A tyrosine sits among the strands of this binding site, near a loop of aspartates, alanines and prolines. It belongs to the target, an Activator of Hsp90 ATPase homologue 1/2-like C-terminal domain-containing protein from Micrococcales.

Target sequence: MTVENVETDTDSKPADVIEVVQHVQRPIGEVWGRLTQKEGIEAFLGEGATLGDKGDAWHAGDGTYGVTRSYHPEQQVRVSWHADADAPPTLVDLQMSQEGEGTLLTLRHENLTQDMDREALERRWDAAMHRLTQV

Starting minibinder, 80 residues: SSPEARRILEEAIRVLRSLAEQVERAKGDKERAERIAQEFFREARGYLKYLKENDPELFYRLRQVIIRLHIRIYLILYDN

Folding the sequences together gives this model.
Amino acid sequence: MTVENVETDTDSKPADVIEVVQHVQRPIGEVWGRLTQKEGIEAFLGEGATLGDKGDAWHAGDGTYGVTRSYHPEQQVRVSWHADADAPPTLVDLQMSQEGEGTLLTLRHENLTQDMDREALERRWDAAMHRLTQV
Amino acid sequence: SSPEARRILEEAIRVLRSLAEQVERAKGDKERAERIAQEFFREARGYLKYLKENDPELFYRLRQVIIRLHIRIYLILYDN
């Protein structure tokens, strides 16, 4: 048989990507301001996490960790996200934009592997976005 | 913790630090850096498995070391 298993490009299929969208009735400066405070950063990434410039590491108490990939005030934070010490990296991209009097938050968790529990991660990020937008 | 588990932890730290340094010295040579990083994760996985089964407290200590070394390696591989 000369036909090889043809690889389909599925890197951005919904199964390996999670998207969480939340609109909040707060000005974008207030929403972004939460990400400059300990409580907001921990709401996003977990207890013990910090968020800094590109190249800065963060570590959460549940054993997840990563590196800041992009940091653009009132626009975007992108971090690598590692489920465990020996896990391959995934990518978490949080974008925000002002819409009317409020803020649209779009979080994408990309490069998920098949052994990751997508539903649990969706709940995690939905809860994180909800916590981040509270006072 | 047992003397053997402590010896394995000390060996793991030495081996993994050496591999991370080798990745750093391979900066600019992506194929070599990736090959060494793969060896790093292979070794890390073995040491973590042993300690998880034999000494959970030392497993936790090694895990923290691996996370810090992984971040150094990640920066080399993704910023080259």

Every structure and effect on binding here is computed, not measured. Each step mutates the working design, meaning the best binder so far, and is judged against it.

Q: Binder Tyr78, on helix 3, rests against target Pro89. Does Tyr78Asn enhance affinity, reduce it or leave it alone?

A: It reduces predicted affinity, and no reliable pose emerges. Asparagine is probably too short and polar to replace a ring against proline.

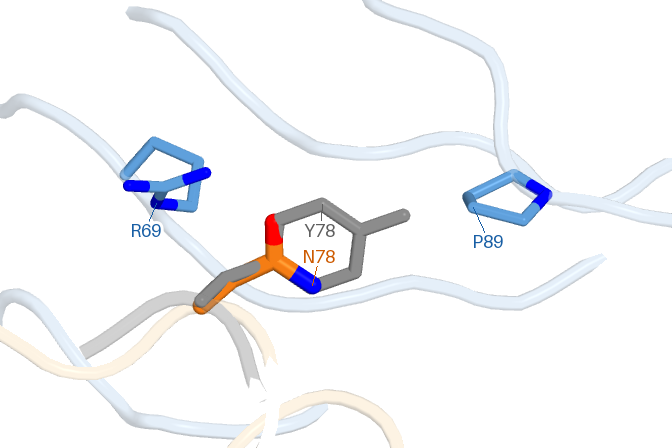
Tyr78Asn near target Arg69 and Pro89, with the old side chain gray, the new one orange and target residues blue. Here and below, any dashes link polar atoms that lie close in one sampled model; the text follows the consensus of the predictions, so the two can differ.

Q: On helix 3, Ile66 touches target Ala85, and Ile71 touches target Ala57, Tyr65 and Val67. Is Ile66Met with Ile71Trp predicted to bind better?

A: No, worse, with an uncertain placement. Tryptophan may crowd the strands, though the two mutations cannot be separated.

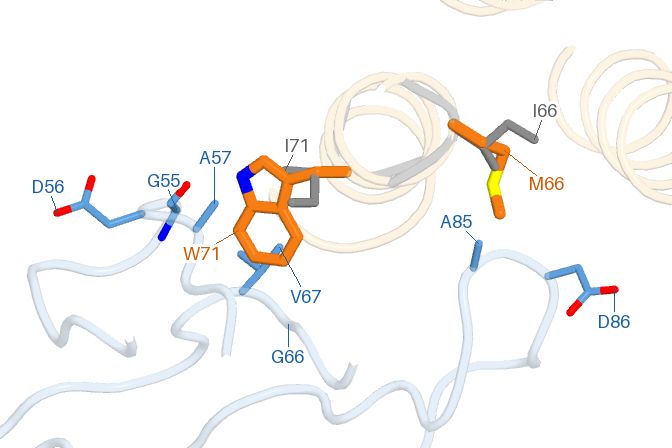
Ile71Trp and Ile66Met overlaid on the earlier pose, near target Ala57, Val67 and Ala85.

Q: Tyr74, on helix 3, contacts target Val67, Arg69, Ser80 and Pro89, and hydrogen-bonds to that arginine. Does Tyr74Ser help or hurt?

A: It hurts predicted binding, leaving no dependable pose. Serine keeps a hydroxyl but probably cannot span strands and loop as the ring does.

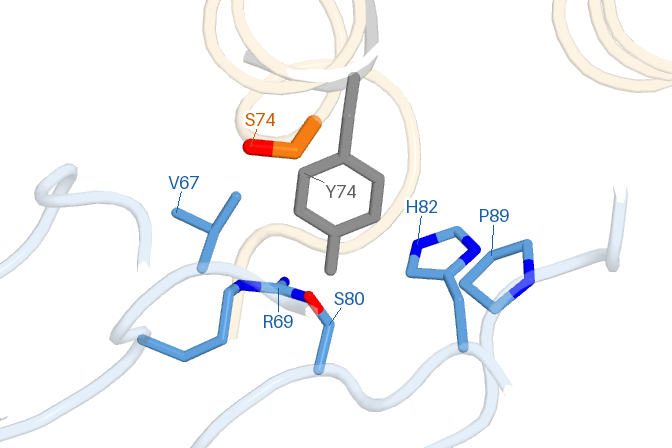
Tyr74Ser beside target Val67, Arg69, Ser80, His82 and Pro89.

Q: Arg45, on helix 2, grazes target Asp86, while Ile71 covers target Ala57, Tyr65 and Val67. Would Arg45Lys with Ile71Glu strengthen binding?

A: No, it is expected to weaken, and the pose is unsettled. Burying a charge on a nonpolar patch is a plausible cause, though the glutamate is not tested alone.

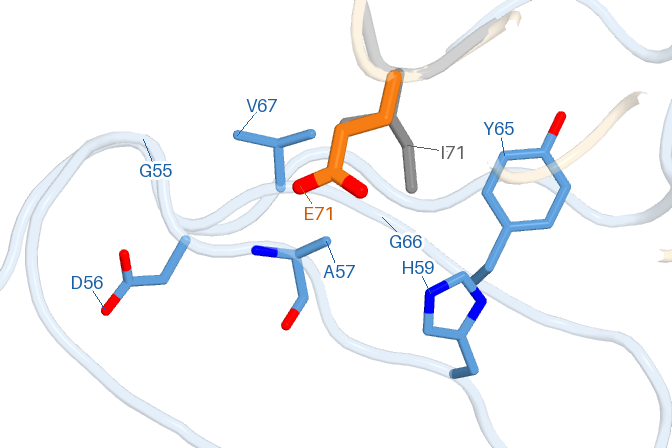
Ile71Glu overlaid on the earlier pose, near target Ala57, Tyr65 and Val67.

Q: Leu48, on helix 2, leans on target Asp86, and Tyr74 hydrogen-bonds to target Arg69. How do Leu48Gln and Tyr74Phe alter the interaction?

A: The modelled interaction is diminished, with no trustworthy placement. Losing the tyrosine hydroxyl, the leucine contact or both could be responsible.

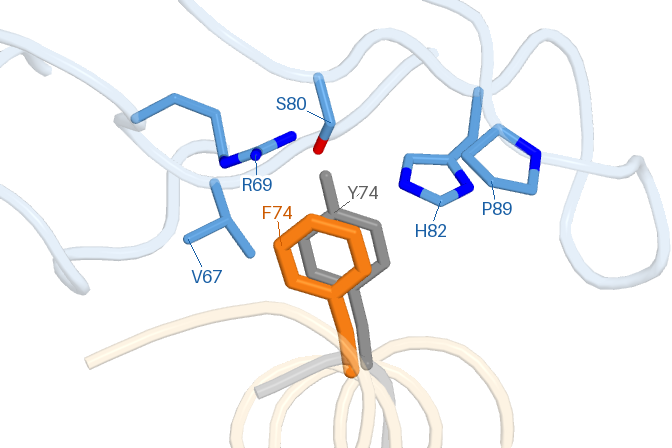
Tyr74Phe overlaid on the earlier pose, near target Val67, Arg69 and Pro89.

Q: His70, on helix 3, hydrogen-bonds to target Tyr65 and touches target His82. Is His70Asn affinity-enhancing, reducing or neutral?

A: Enhancing, by prediction, so it joins the working design. Asn70 hydrogen-bonds to target Tyr65, His82 and the backbone of Ala85 and Ala87. Binder Phe41 gains contact with target Ala87 and Pro88, and binder Leu75 with target Gly55. The compact amide may let both helices settle closer.

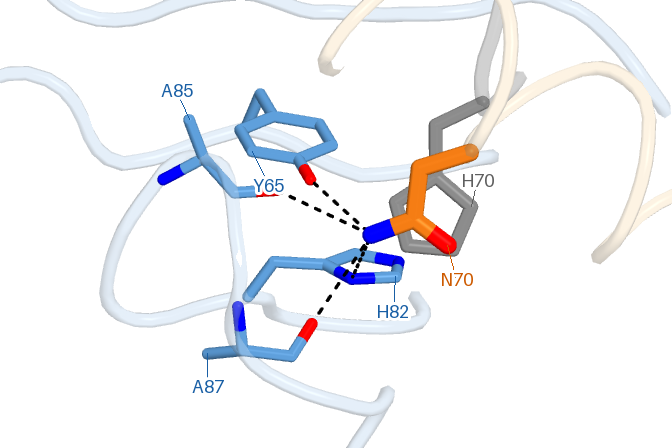
His70Asn among target Tyr65, His82, Ala85 and Ala87.

Q: Asn70 bonds to the target's strands and loop, and Tyr74 reaches from target Arg69 to Pro89. Is Asn70Gln with Tyr74Leu the better binder?

A: No, it is predicted to be far worse, and cannot be placed reliably. The longer amide may misalign hydrogen bonds, while leucine lacks both ring and hydroxyl. Their shares are unknown.

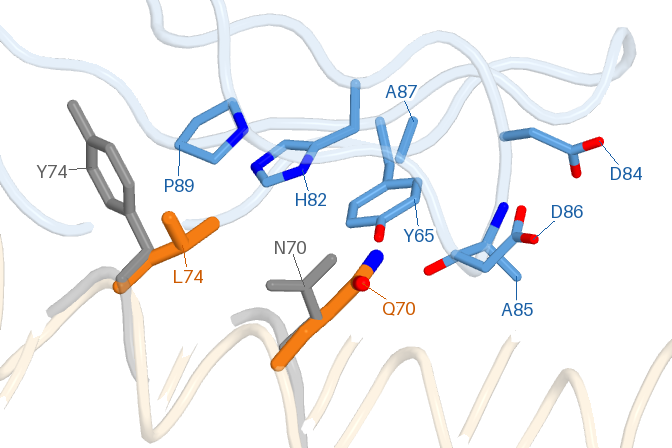
Tyr74Leu and Asn70Gln overlaid on the earlier pose, near target Tyr65, His82 and Pro89.

Q: Phe41, on helix 2, lies along the target loop from Asp86 to Pro89. Does Phe41Leu help or hurt?

A: It greatly helps predicted binding and is kept. Leucine retains target Asp86, Ala87 and Pro88. Binder Arg45 now lies against target Asp86 and hydrogen-bonds to its backbone, and binder Tyr74 reaches target His82. The smaller side chain probably fits the loop more comfortably.

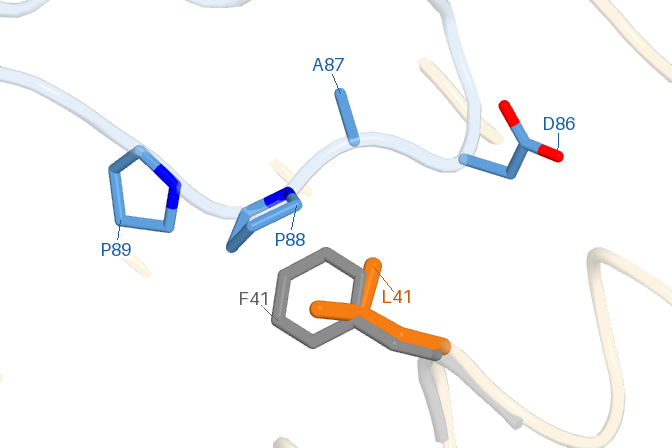
Phe41Leu against target Asp86, Ala87, Pro88 and Pro89.

Q: Arg45 holds target Asp86 by a salt bridge and a backbone hydrogen bond, and Leu48 touches the same aspartate. Would Arg45Asn with Leu48Arg strengthen binding?

A: No, predicted binding weakens. Asn45 hydrogen-bonds to the aspartate and Arg48 takes over the salt bridge. The charge may be better placed at position 45, but neither mutation is isolated.

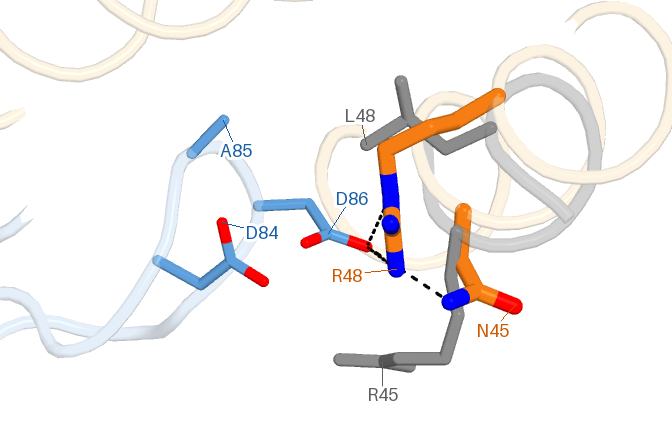
Leu48Arg and Arg45Asn near target Asp84, Ala85 and Asp86.

Q: Arg45 grips both the side chain and backbone of target Asp86. How does Arg45Lys alone alter the interaction?

A: The computed interaction is about the same, so arginine stays. Lysine loses the backbone bond but keeps the salt bridge, suggesting that charge is what counts.

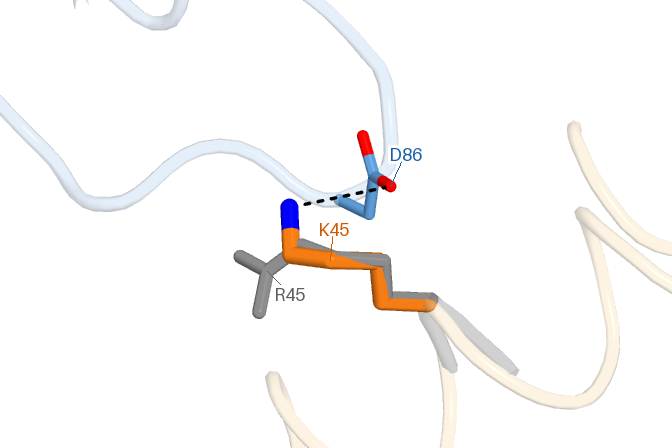
Arg45Lys beside target Asp86.

Q: Ile66 touches target Ala85, while Asn80, at the binder's tail, has no steady partner. How do Ile66Thr and Asn80Asp together rate for affinity?

A: They enhance predicted affinity, and both carry forward. Thr66 still touches Ala85, and Asp80 forms a salt bridge with target Lys54. Binder Tyr78 gains target Arg69, while binder Leu48 eases off target Asp86. The new charge pair may help, but neither mutation can claim the gain alone.

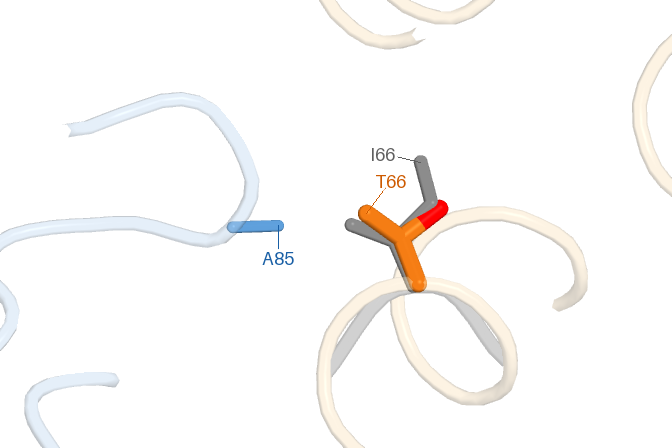
Ile66Thr beside target Ala85.

Q: Arg45 pairs with target Asp86, and Ile67, on helix 3, sits against target Tyr65 and Ala85. Is Arg45Tyr with Ile67Met predicted to bind better?

A: No, far worse. Tyr45 only brushes the aspartate, although Met67 adds target His59. Hydrogen bonds vanish from binder Arg63 to the target Gly63 backbone and from binder Tyr74 to target Arg69. The lost charge, the longer methionine or both may shift the binder.

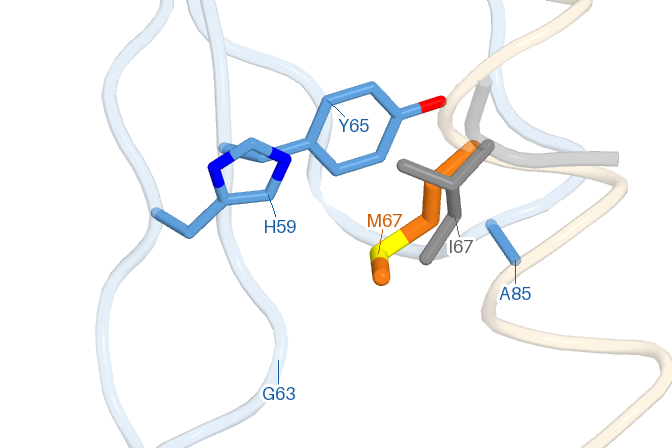
Ile67Met among target His59, Gly63, Tyr65 and Ala85.

Q: Binder Asp80 pairs with target Lys54. Does Asp80Ser help or hurt?

A: Neither, by prediction, and aspartate remains. The serine's backbone hydrogen-bonds to the lysine, perhaps making up for the salt bridge.

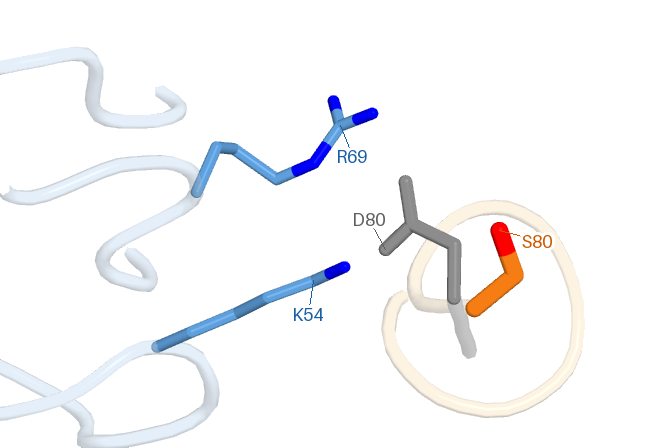
Asp80Ser near target Lys54 and Arg69.

Q: If Asp80Tyr replaced that same partner of target Lys54, would binding get stronger?

A: No, it is expected to stay about level, so the working design stands. Tyrosine lies against target Lys54 and Gly55, apparently trading charge pairing for surface contact.

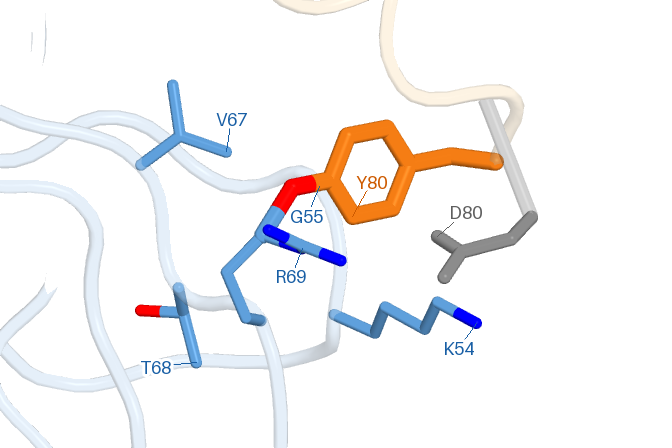
Asp80Tyr near target Lys54, Gly55 and Arg69.

Q: Leu48 now skims target Ala85 and Asp86, and Asp80 pairs with target Lys54. How do Leu48Lys and Asp80Tyr alter the interaction?

A: The predicted interaction is diminished. Lys48 forms a salt bridge with Asp86, while Tyr80 finds no lasting contact. Since Asp80Tyr alone is neutral, suspicion falls on Leu48Lys or the combination. The new lysine may compete with binder Arg45.

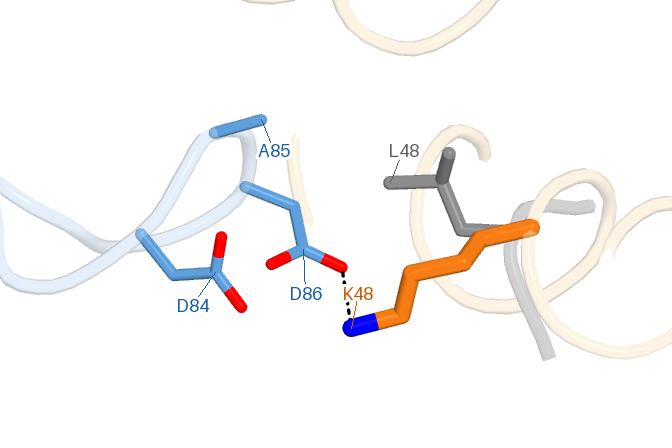
Leu48Lys near target Asp84, Ala85 and Asp86.

Q: On helix 3, Ile71 covers target Ala57 and Tyr65, and Leu75 meets target Gly55. Are Ile71Lys and Leu75Tyr together enhancing, reducing or neutral?

A: They sharply reduce predicted affinity, leaving the pose in doubt. Charge on the nonpolar patch or extra bulk against the glycine could be to blame.

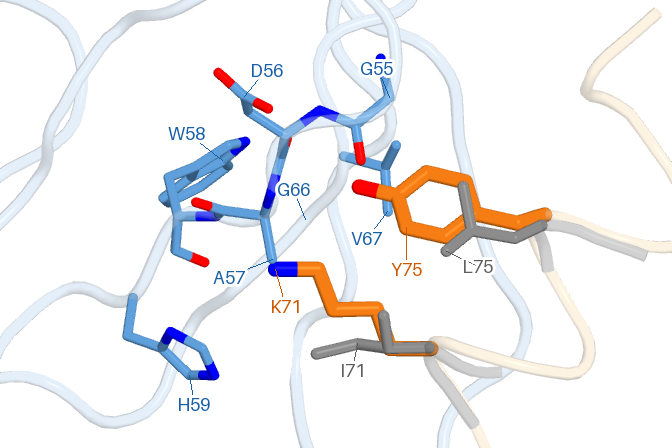
Ile71Lys and Leu75Tyr overlaid on the earlier pose, near target Gly55, Ala57 and Val67.

Q: Arg45 makes its salt bridge and backbone bond with target Asp86. Is the Arg45Phe variant the better binder?

A: No, it is predicted to be worse. Phenylalanine hardly reaches the aspartate, and the hydrogen bonds to target Gly63 and Arg69 disappear, as in the variant carrying Arg45Tyr. This suggests that an aromatic ring here unsettles helix 3 as well.

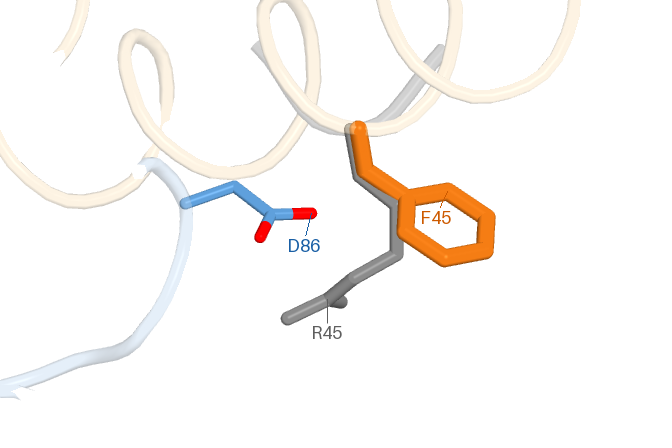
Arg45Phe beside target Asp86.

The best design overall carries Phe41Leu, Ile66Thr, His70Asn and Asn80Asp. It is predicted to bind far better than the start, with a confidently modelled interface.

Final sequence: SSPEARRILEEAIRVLRSLAEQVERAKGDKERAERIAQEFLREARGYLKYLKENDPELFYRLRQVTIRLNIRIYLILYDD

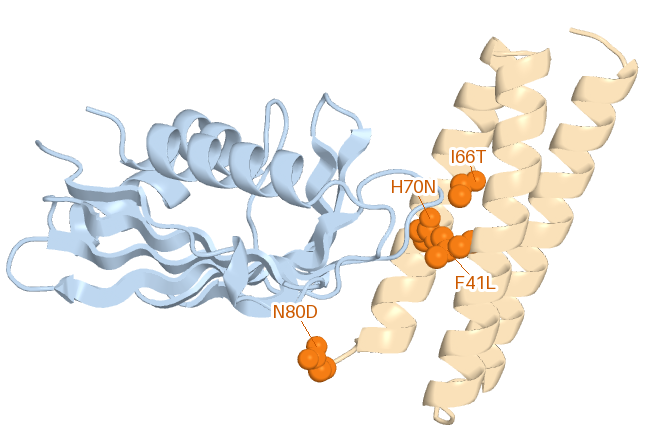
The final complex, with the target pale blue, the binder pale orange and side chains that differ from the start as orange spheres.

The predictions favor a binder that lays helix 3 across the target's strands while helix 2 holds the loop. On helix 3, that means a compact asparagine at 70 bonding to target Tyr65 and the Ala85 backbone, aliphatic side chains at 67, 71 and 75, and tyrosines at 74 and 78 against target Arg69. Several of these preferences rest on paired mutations. Binder Arg63 pairs with target Asp84 but is never varied, and Thr66 rests on target Ala85.

On helix 2, the predictions favor leucine over phenylalanine at 41, and arginine or lysine at 45 for target Asp86. Binder position 80 accepts aspartate, serine or tyrosine. Variants are predicted to fare worse when they carry charge or great bulk at 71, lose either interface tyrosine, put a ring at 45 or add positive charge at 48.